The target was the ethyl tert-butyl ether degradation protein EthD, from Chloroflexota.

Target sequence: MARVINVVATECQPEVEEKFNKWYNEVHIPLLLKFKGMKKVTRYKILNKTDEVATYICIYEFDNPSEFQSYTESKELADARAEMKESWKVGGWEIKWRAPYEEMKTWER

Starting minibinder sequence: NKEIEKELEKIKERAKKIARKEVKKIYGKSGKKYEELESIDYYETKINYIFSKLLKLVRKLSQ

Modelled complex:
């Protein structure tokens, strides 16, 4: 069965950027990683910012579609979403887009 | 201004309720539960983002 990634693209106001990145890295991702089917998480910052493109993306990896489906129904996701809403009542950041993708093929050098 | 800030908070929460209702109309009958939850998060974070900017503007104008 093919691997799945879930990609979440985010943007934040400059005034909260340090807090947002610290929270994302130290609180949000660790809560999500309590779900054992989440095998790897990698966060990226854009190299060359334009207004149309998100500054950050986070890539969540799962071994197969069944593990991703289990994640979508998990307590760990629900708990992380609840913590996120409590911590960010004031706002200052947004999800620009998100989508899950199924692996087609991998090439390595 | 305290009164304006309170009204902005009320409008923000109303906008989020409307967004949740509209997302549930789109996905709730289709059985696409994950897409529904993710769309709610998508729109709520955008609404929070917009109102955070409005609040900063209101506070700046009050100086």
């Amino acid at each position: 069965m093919a691997r799945v990634i879930n990609v979440v693209a985010t943007e934040c106001q400059p005034e909260v950027e340090e807090k947002f990145n610290k929270w994302y890295n130290e609180v949000h991702i660790p809560l999500l990683l309590k779900f054992k089917g989440m095998k790897k998480v990698t966060r990226y910052k854009i190299l060359n910012k334009t207004d149309e493109v998100a500054t950050y993306i986070c890539i969540y990896e799962f071994d197969n579609p069944s593990e991703f489906q289990s994640y979508t129904e998990s307590k760990e996701l629900a708990d992380a979403r609840a913590e996120m809403k409590e911590s960010w009542k004031v706002g200052g950041w947004e999800i620009k887009w998100r989508a899950p993708y199924e692996e087609m093929k991998t090439w390595e050098r | 201004n305290k009164e304006i800030e309170k009204e902005l908070e009320k409008i923000k929460e109303r906008a989020k309720k409307i967004a949740r209702k509209e997302v549930k109309k789109i996905y709730g009958k289709s059985g696409k539960k994950y897409e529904e939850l993710e769309s709610i998060d998508y729109y709520e974070t955008k609404i929070n983002y917009i109102f955070s900017k409005l609040l900063k503007l209101v506070r700046k104008l009050s100086q």

Every structure and binding effect described here was predicted by computation rather than measured.

## Variant 1: positions 34 and 38

The starting binder served as the template, the best design so far, and received two replacements: Y to I at position 34 and E to Q at position 38. Y34 had hydrogen-bonded to the target's N6 and rested against its F68 and T72, while E38 had formed a salt bridge with its R98.

Predicted binding deteriorated sharply, and the template was kept. No reliable pose emerged. Losing either the aromatic ring or the negative charge could have been responsible.

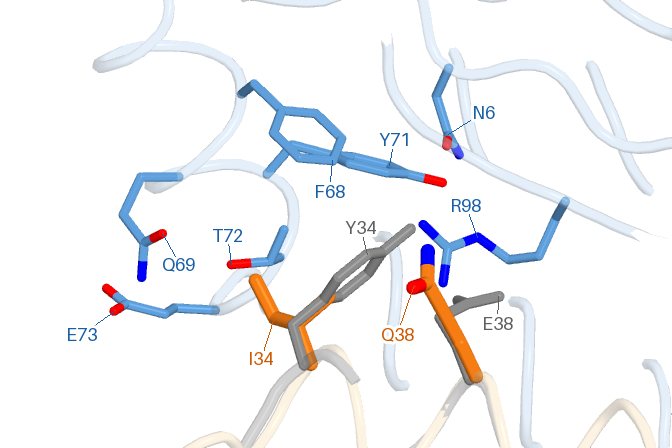
Y to I at position 34 and E to Q at position 38, overlaid on the template's pose near target N6, F68, T72 and R98, with old side chains gray, new ones orange and target residues blue. These views use one predicted model apiece and draw its polar contacts as dashes; some don't hold up in repeat predictions, and the text doesn't count them.

## Variant 2: position 41

The replacement was D to W at position 41, in the binder's second helix. D41 had formed salt bridges with the target's R81 and K85.

Modelled binding went down, so the template stayed. W41 lay against target M84, K85 and W93, but its position's salt bridges were gone, as was the one from binder E44 to target K85. Added nonpolar contact apparently could not make up for an acid beside this positive patch.

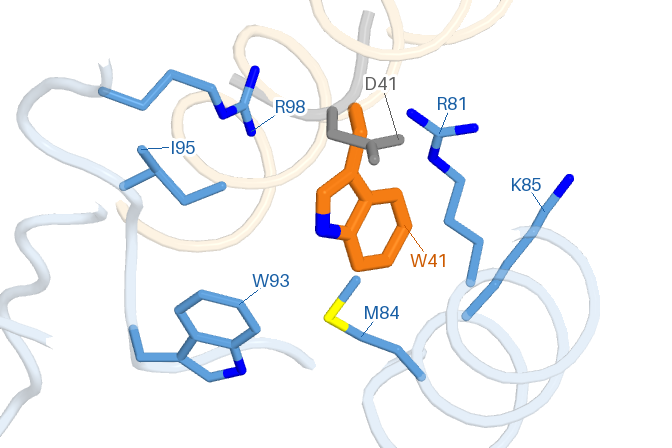
D to W at position 41, with target R81, M84, K85 and W93.

## Variant 3: position 46

K was changed to M at position 46. K46 had made a salt bridge with the target's E94 and a hydrogen bond to the backbone of its I95.

The replacement made the binder a far poorer predicted partner and was dropped. The complex could not be modelled with confidence. Methionine is long and flexible like lysine but uncharged, which suggested that the charged tip mattered at this target strand.

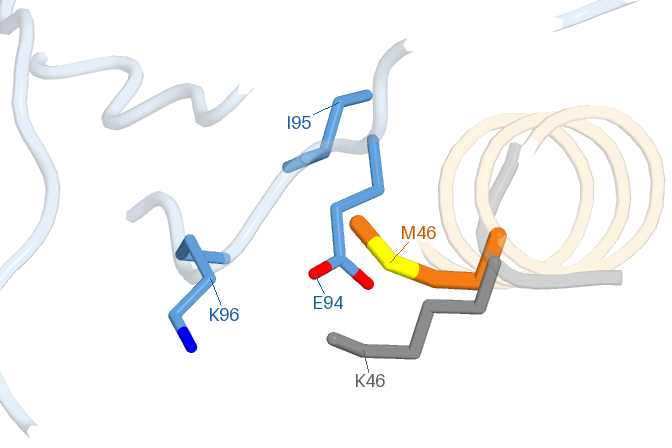
K to M at position 46, overlaid on the template's pose beside target E94, I95 and K96.

## Variant 4: positions 38 and 44

This variant combined E to L at position 38 with E to Y at position 44. The glutamates had formed salt bridges with the target's R98 and K85, respectively.

The pair was predicted to strongly disfavor complex formation, and neither was kept. There was no dependable pose to inspect. Both acids had gone at once, so the cost could not be assigned to either.

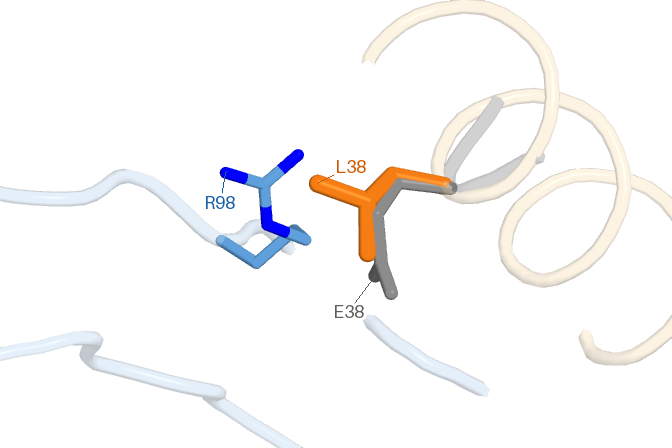
E to L at position 38, overlaid on the template's pose beside target R98.

## Variant 5: positions 34 and 42

The replacements were Y to M at position 34 and Y to H at position 42. Y34 had touched the target's N6, F68 and T72, and Y42 had leaned on its I95.

In brief, the prediction was much worse, and the template stood. The binder's placement was uncertain. Removing two large rings may have weakened its packing, though their separate roles remained unresolved.

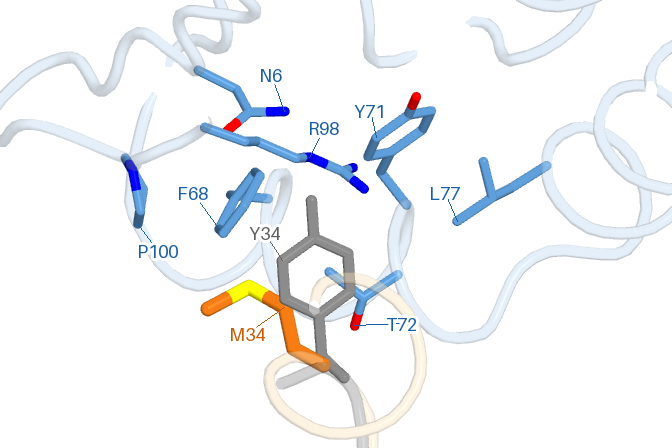
Y to M at position 34, with target N6, F68 and T72.

## Variant 6: position 49

Y was replaced by H at position 49. Y49 had covered the target's C12, Q13, G92, W93 and E94, with a backbone hydrogen bond involving Q13.

Computed binding deteriorated, and Y49 was retained. The variant gave no trustworthy pose. The smaller, more polar histidine ring probably could not span the same surface.

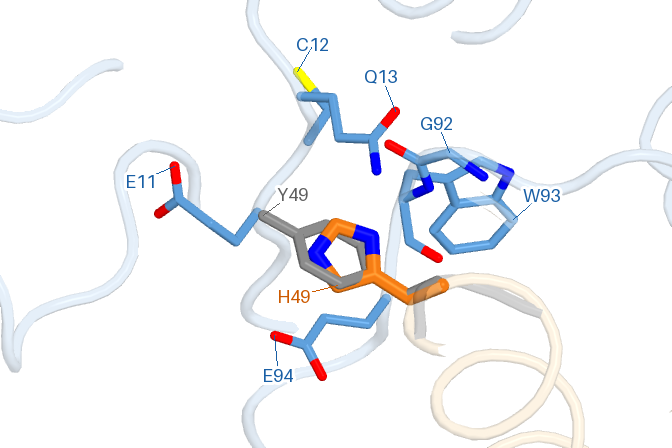
Y to H at position 49, with target C12, Q13, G92, W93 and E94.

## Variant 7: position 38

The single replacement was E to F at position 38. E38 had lain against the target's R98 and paired with its charge.

Predicted binding went up, and this variant became the template. F38 kept contact with R98 and also reached target F68. An aromatic ring can pack against both an arginine and another ring, which plausibly outweighed the lost salt bridge.

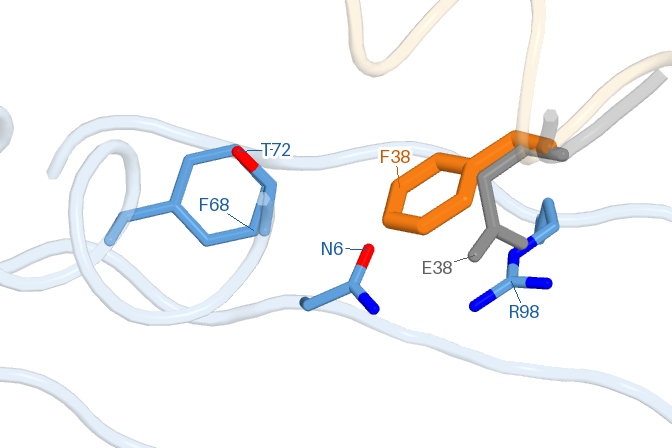
E to F at position 38, with target N6, F68, T72 and R98.

## Variant 8: position 37

L was changed to E at position 37. L37 had rested against R81, on a target helix.

The binder was now expected to bind less well, and the replacement was discarded. E37 gained a salt bridge and a backbone hydrogen bond with R81, and other contacts shifted, with binder S52 trading target Q13 for the backbone of V90. However, binder Y34 and F38 both lost target F68. The new charge pair seemed to come at the expense of more useful aromatic packing.

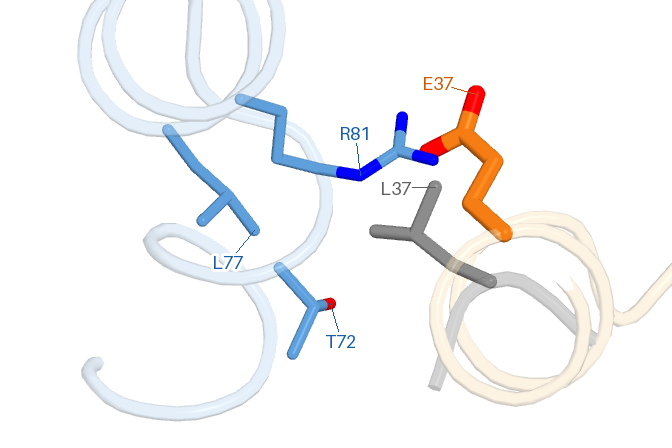
L to E at position 37, with target T72, L77 and R81.

## Variant 9: position 48

The replacement was N to F at position 48. N48 had sat against G91, in a target loop.

The model indicated that this strongly disfavored complex formation, so N48 stayed. No convincing pose was found. A residue lying against glycine is close to the backbone, and there may have been too little room for a rigid ring.

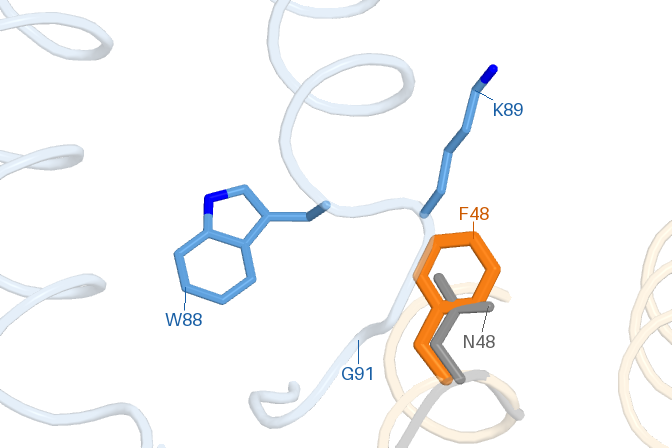
N to F at position 48, with target W88, K89 and G91.

## Variant 10: position 34

Y was replaced by H at position 34. In the current template, Y34 had packed against the target's F68 and T72.

The predicted verdict was far worse, leaving the template unchanged. H34 turned up at target G91, suggesting that the binder had moved. Binder F38, E44 and S52 lost their contacts with target F68, K85 and Q13, respectively. Tyrosine's larger ring appeared to help hold the binder in register.

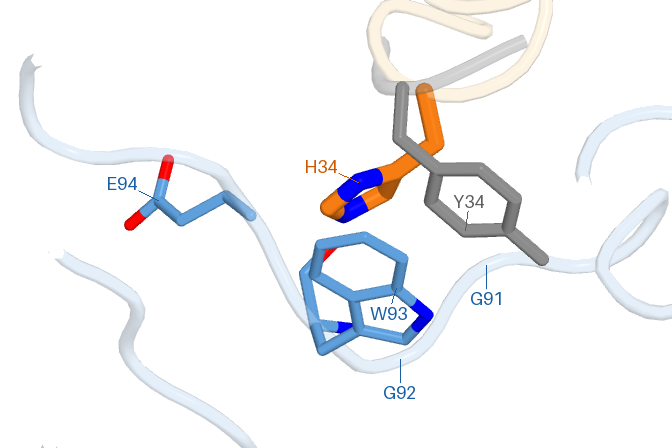
Y to H at position 34, with the old binder overlaid on the new pose near target G91, G92, W93 and E94.

## Variant 11: position 42

Y was changed to F at position 42, removing only a hydroxyl group. Y42 had packed against the target's I95.

Modelled binding deteriorated, and the tyrosine was kept. The binder adopted a different pose, in which F42 merely grazed target R98 and A99. No hydrogen bond had been seen for Y42, so the contacts did not explain this sensitivity.

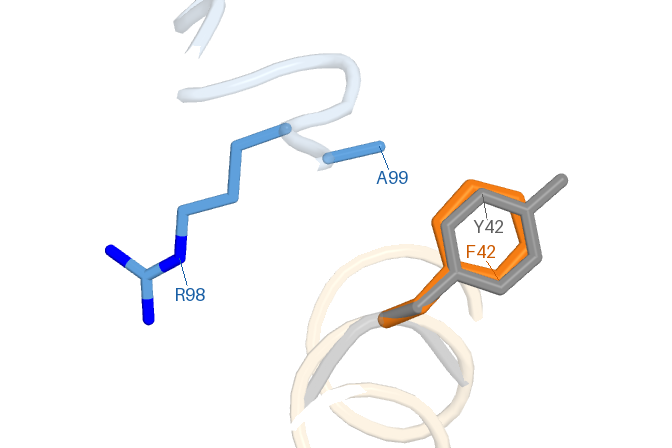
Y to F at position 42, with the old binder overlaid on the new pose near target R98 and A99.

## Variant 12: positions 38 and 56

This variant paired F to Y at position 38 with K to S at position 56. F38 had touched the target's F68 and R98, while K56 had made a hydrogen bond to its Q13 and a salt bridge with its E15.

Predicted binding went down, and both replacements were set aside. Y38 kept R98 but lost F68, and the short S56 made no lasting contact with the target. Either loss could have accounted for the decline.

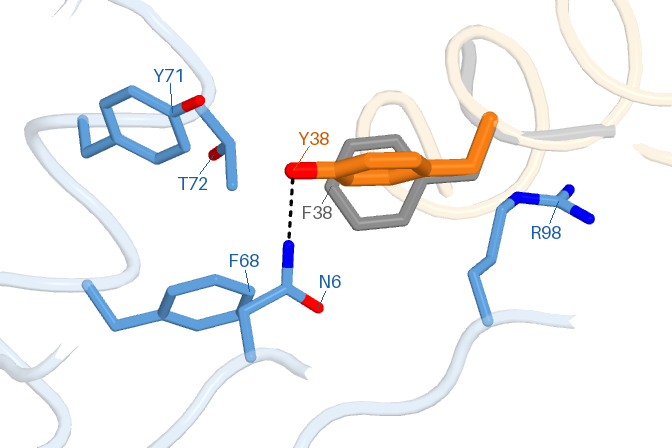
F to Y at position 38, with target N6, F68, T72 and R98.

## Variant 13: position 52

The replacement was S to Y at position 52. S52 had hydrogen-bonded to the target's Q13.

This made the binder a better predicted partner, and the variant became the template. Y52 spread across target Q13, E15, V16, V90, G91 and G92 and hydrogen-bonded to E15. Elsewhere, binder L37 reached target L77, and binder F38 gained target T72 and a backbone hydrogen bond with R98, though binder Y49 lost its backbone bond with Q13. Tyrosine probably covered a surface beyond serine's reach while still offering a hydroxyl.

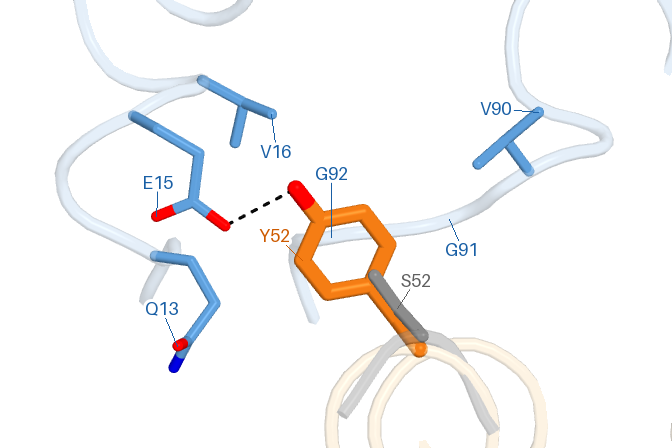
S to Y at position 52, with target Q13, E15, V16, V90, G91 and G92.

## Variant 14: position 52

Y was changed to L at position 52. Y52 had bridged the target's Q13, E15 and V16 and its loop from V90 to G92.

The replacement was computed to disfavor complex formation, so Y52 remained. L52 touched only V90, and binder T45 lost its packing against target I95. Leucine seemed too short to span the site and could not supply the hydrogen bond to E15.

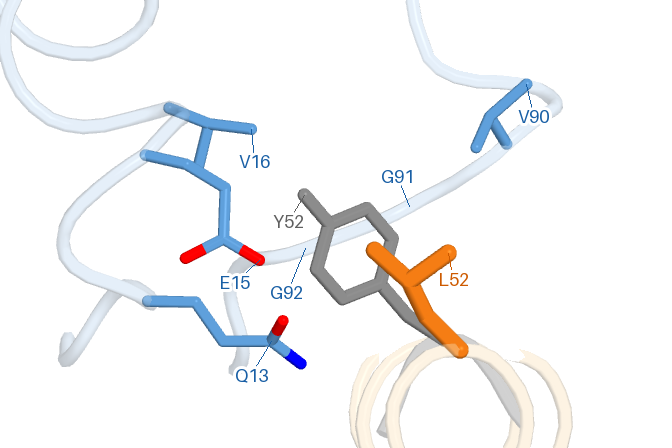
Y to L at position 52, with target Q13, E15, V16 and V90.

## Variant 15: positions 35 and 44

The replacements were E to M at position 35 and E to D at position 44. E35 had made no lasting target contact, and E44 had formed a salt bridge with the target's K85.

In a word, the prediction was better, and both replacements entered the template. M35 also stayed clear of the target, and D44 only brushed K85. Binder F38 gained target N6 but lost T72 and its backbone hydrogen bond with R98. These contacts did not explain the gain, and neither replacement could be credited alone.

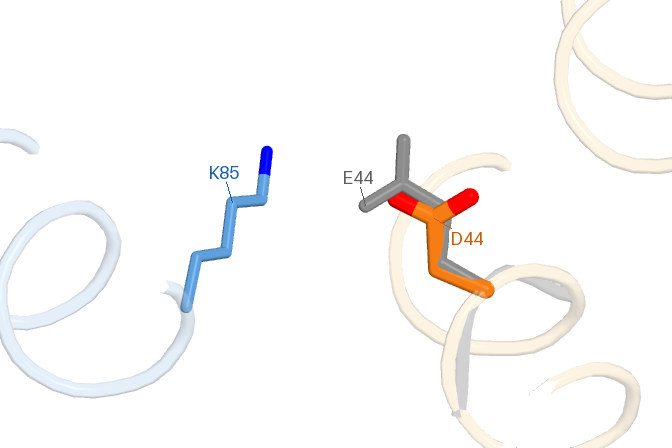
E to D at position 44, with target K85.

## Variant 16: position 20

R was replaced by K at position 20, in the binder's first helix. R20 had sat close to the target's K85, which is also positive.

Predicted binding deteriorated steeply, and R20 was retained. K20 made no persistent target contact, and binder Y52 lost target V16. So large an effect from a replacement that preserved charge was not accounted for by the contacts.

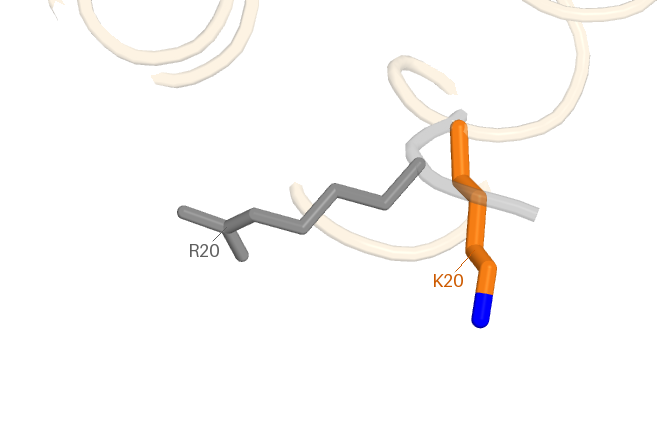
R to K at position 20, with the old binder overlaid on the new pose and no target residue near enough to draw.

## Variant 17: position 34

The replacement was Y to R at position 34. In this template, Y34 had packed against the target's F68, T72 and P100.

Computed binding went down a long way, and the template held. R34 still touched F68 and T72 but not P100, and binder F38 lost target N6. A flexible, charged chain probably suited this largely nonpolar patch poorly. Together with the histidine result, this pointed to a need for a large, uncharged ring.

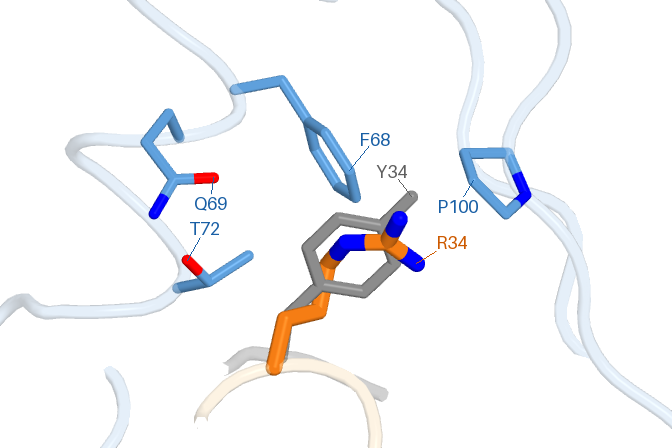
Y to R at position 34, with target F68, Q69, T72 and P100.

## Variant 18: position 52

Y was changed to F at position 52. Y52 had hydrogen-bonded to the target's E15 while covering the neighboring residues and the loop from V90 to G92.

The binder was predicted to bind far less well, and the replacement was rejected. F52 kept most of the packing but lost G91 and the hydrogen bond. Binder D41 gained a salt bridge with target R98, while binder Y34 lost target F68 and T72 and binder L37 lost target R81. The hydroxyl may therefore have helped set the angle of the whole helix.

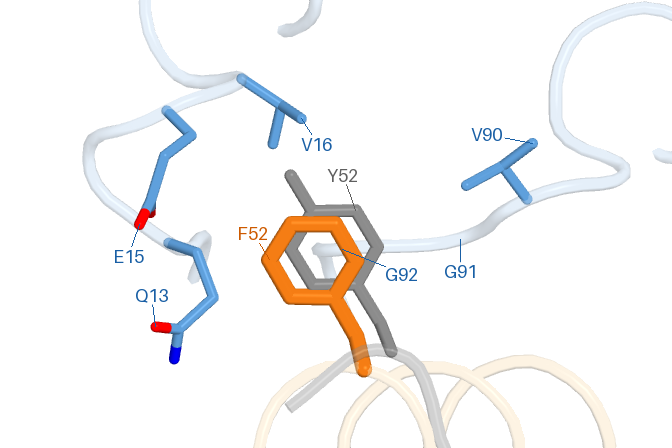
Y to F at position 52, with target Q13, E15, V16, V90, G91 and G92.

## Variant 19: position 49

Y was replaced by R at position 49. Y49 had lain across the target's C12, Q13, G92, W93 and E94 and hydrogen-bonded to Q13.

This was predicted to strongly disfavor complex formation, so the template was kept. R49 made only glancing contact with E94. Binder D41 lost its packing against target R81, and binder K56 lost its hydrogen bond to target Q13 and its packing against E15. As with histidine, the likely shortfall was the absence of tyrosine's broad ring.

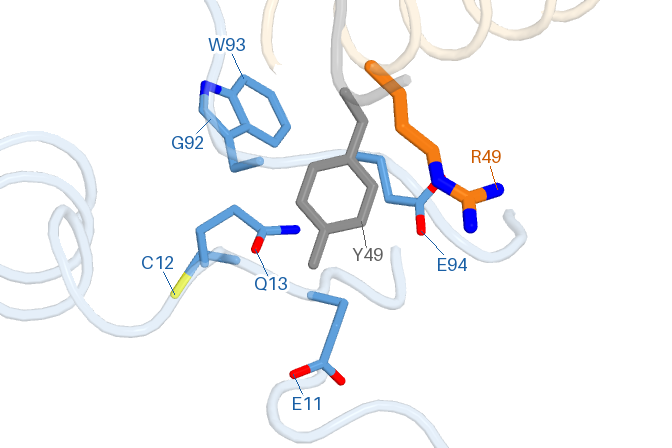
Y to R at position 49, with target C12, Q13, G92, W93 and E94.

## The resulting design and the target's preferences

The best design overall was variant 15, which carried E to M at position 35, E to F at position 38, E to D at position 44 and S to Y at position 52. Its predicted binding was far better than the starting binder's, and its interface was modelled with confidence.

Final sequence: NKEIEKELEKIKERAKKIARKEVKKIYGKSGKKYMELFSIDYYDTKINYIFYKLLKLVRKLSQ

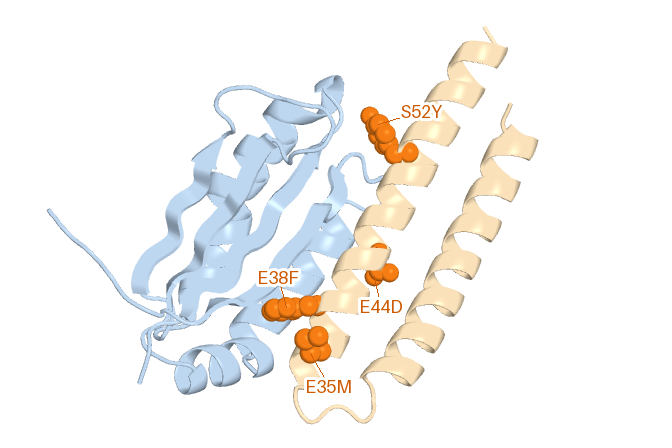
The whole final complex, with the target pale blue, the binder pale orange and side chains that differ from the start shown as orange spheres.

The predictions favored a second helix anchored by aromatic side chains at both ends of the interface. At one end, binder Y34 and F38 shared the target's F68 and reached its N6, T72, R98 and P100. At the other, binder Y49 and Y52 covered the region around target Q13 and G92, where position 52 appeared to need both ring and hydroxyl. Between them, position 42 preferred tyrosine beside target I95, and binder T45, never varied, hydrogen-bonded to that residue's backbone.

Complementary charges were favored at binder D41, facing target R81 and K85, and at binder K46, facing target E94. Binder K56 paired with target E15, although it was never tested alone. Binder R20 was worth keeping for unclear reasons, and M35 and D44 were supported only as a pair.

The predictions argued against replacing the interface tyrosines, even with similar residues, against bulky rings at binder positions 41 and 48, and against trading the leucine at position 37 for an extra salt bridge at the cost of aromatic packing.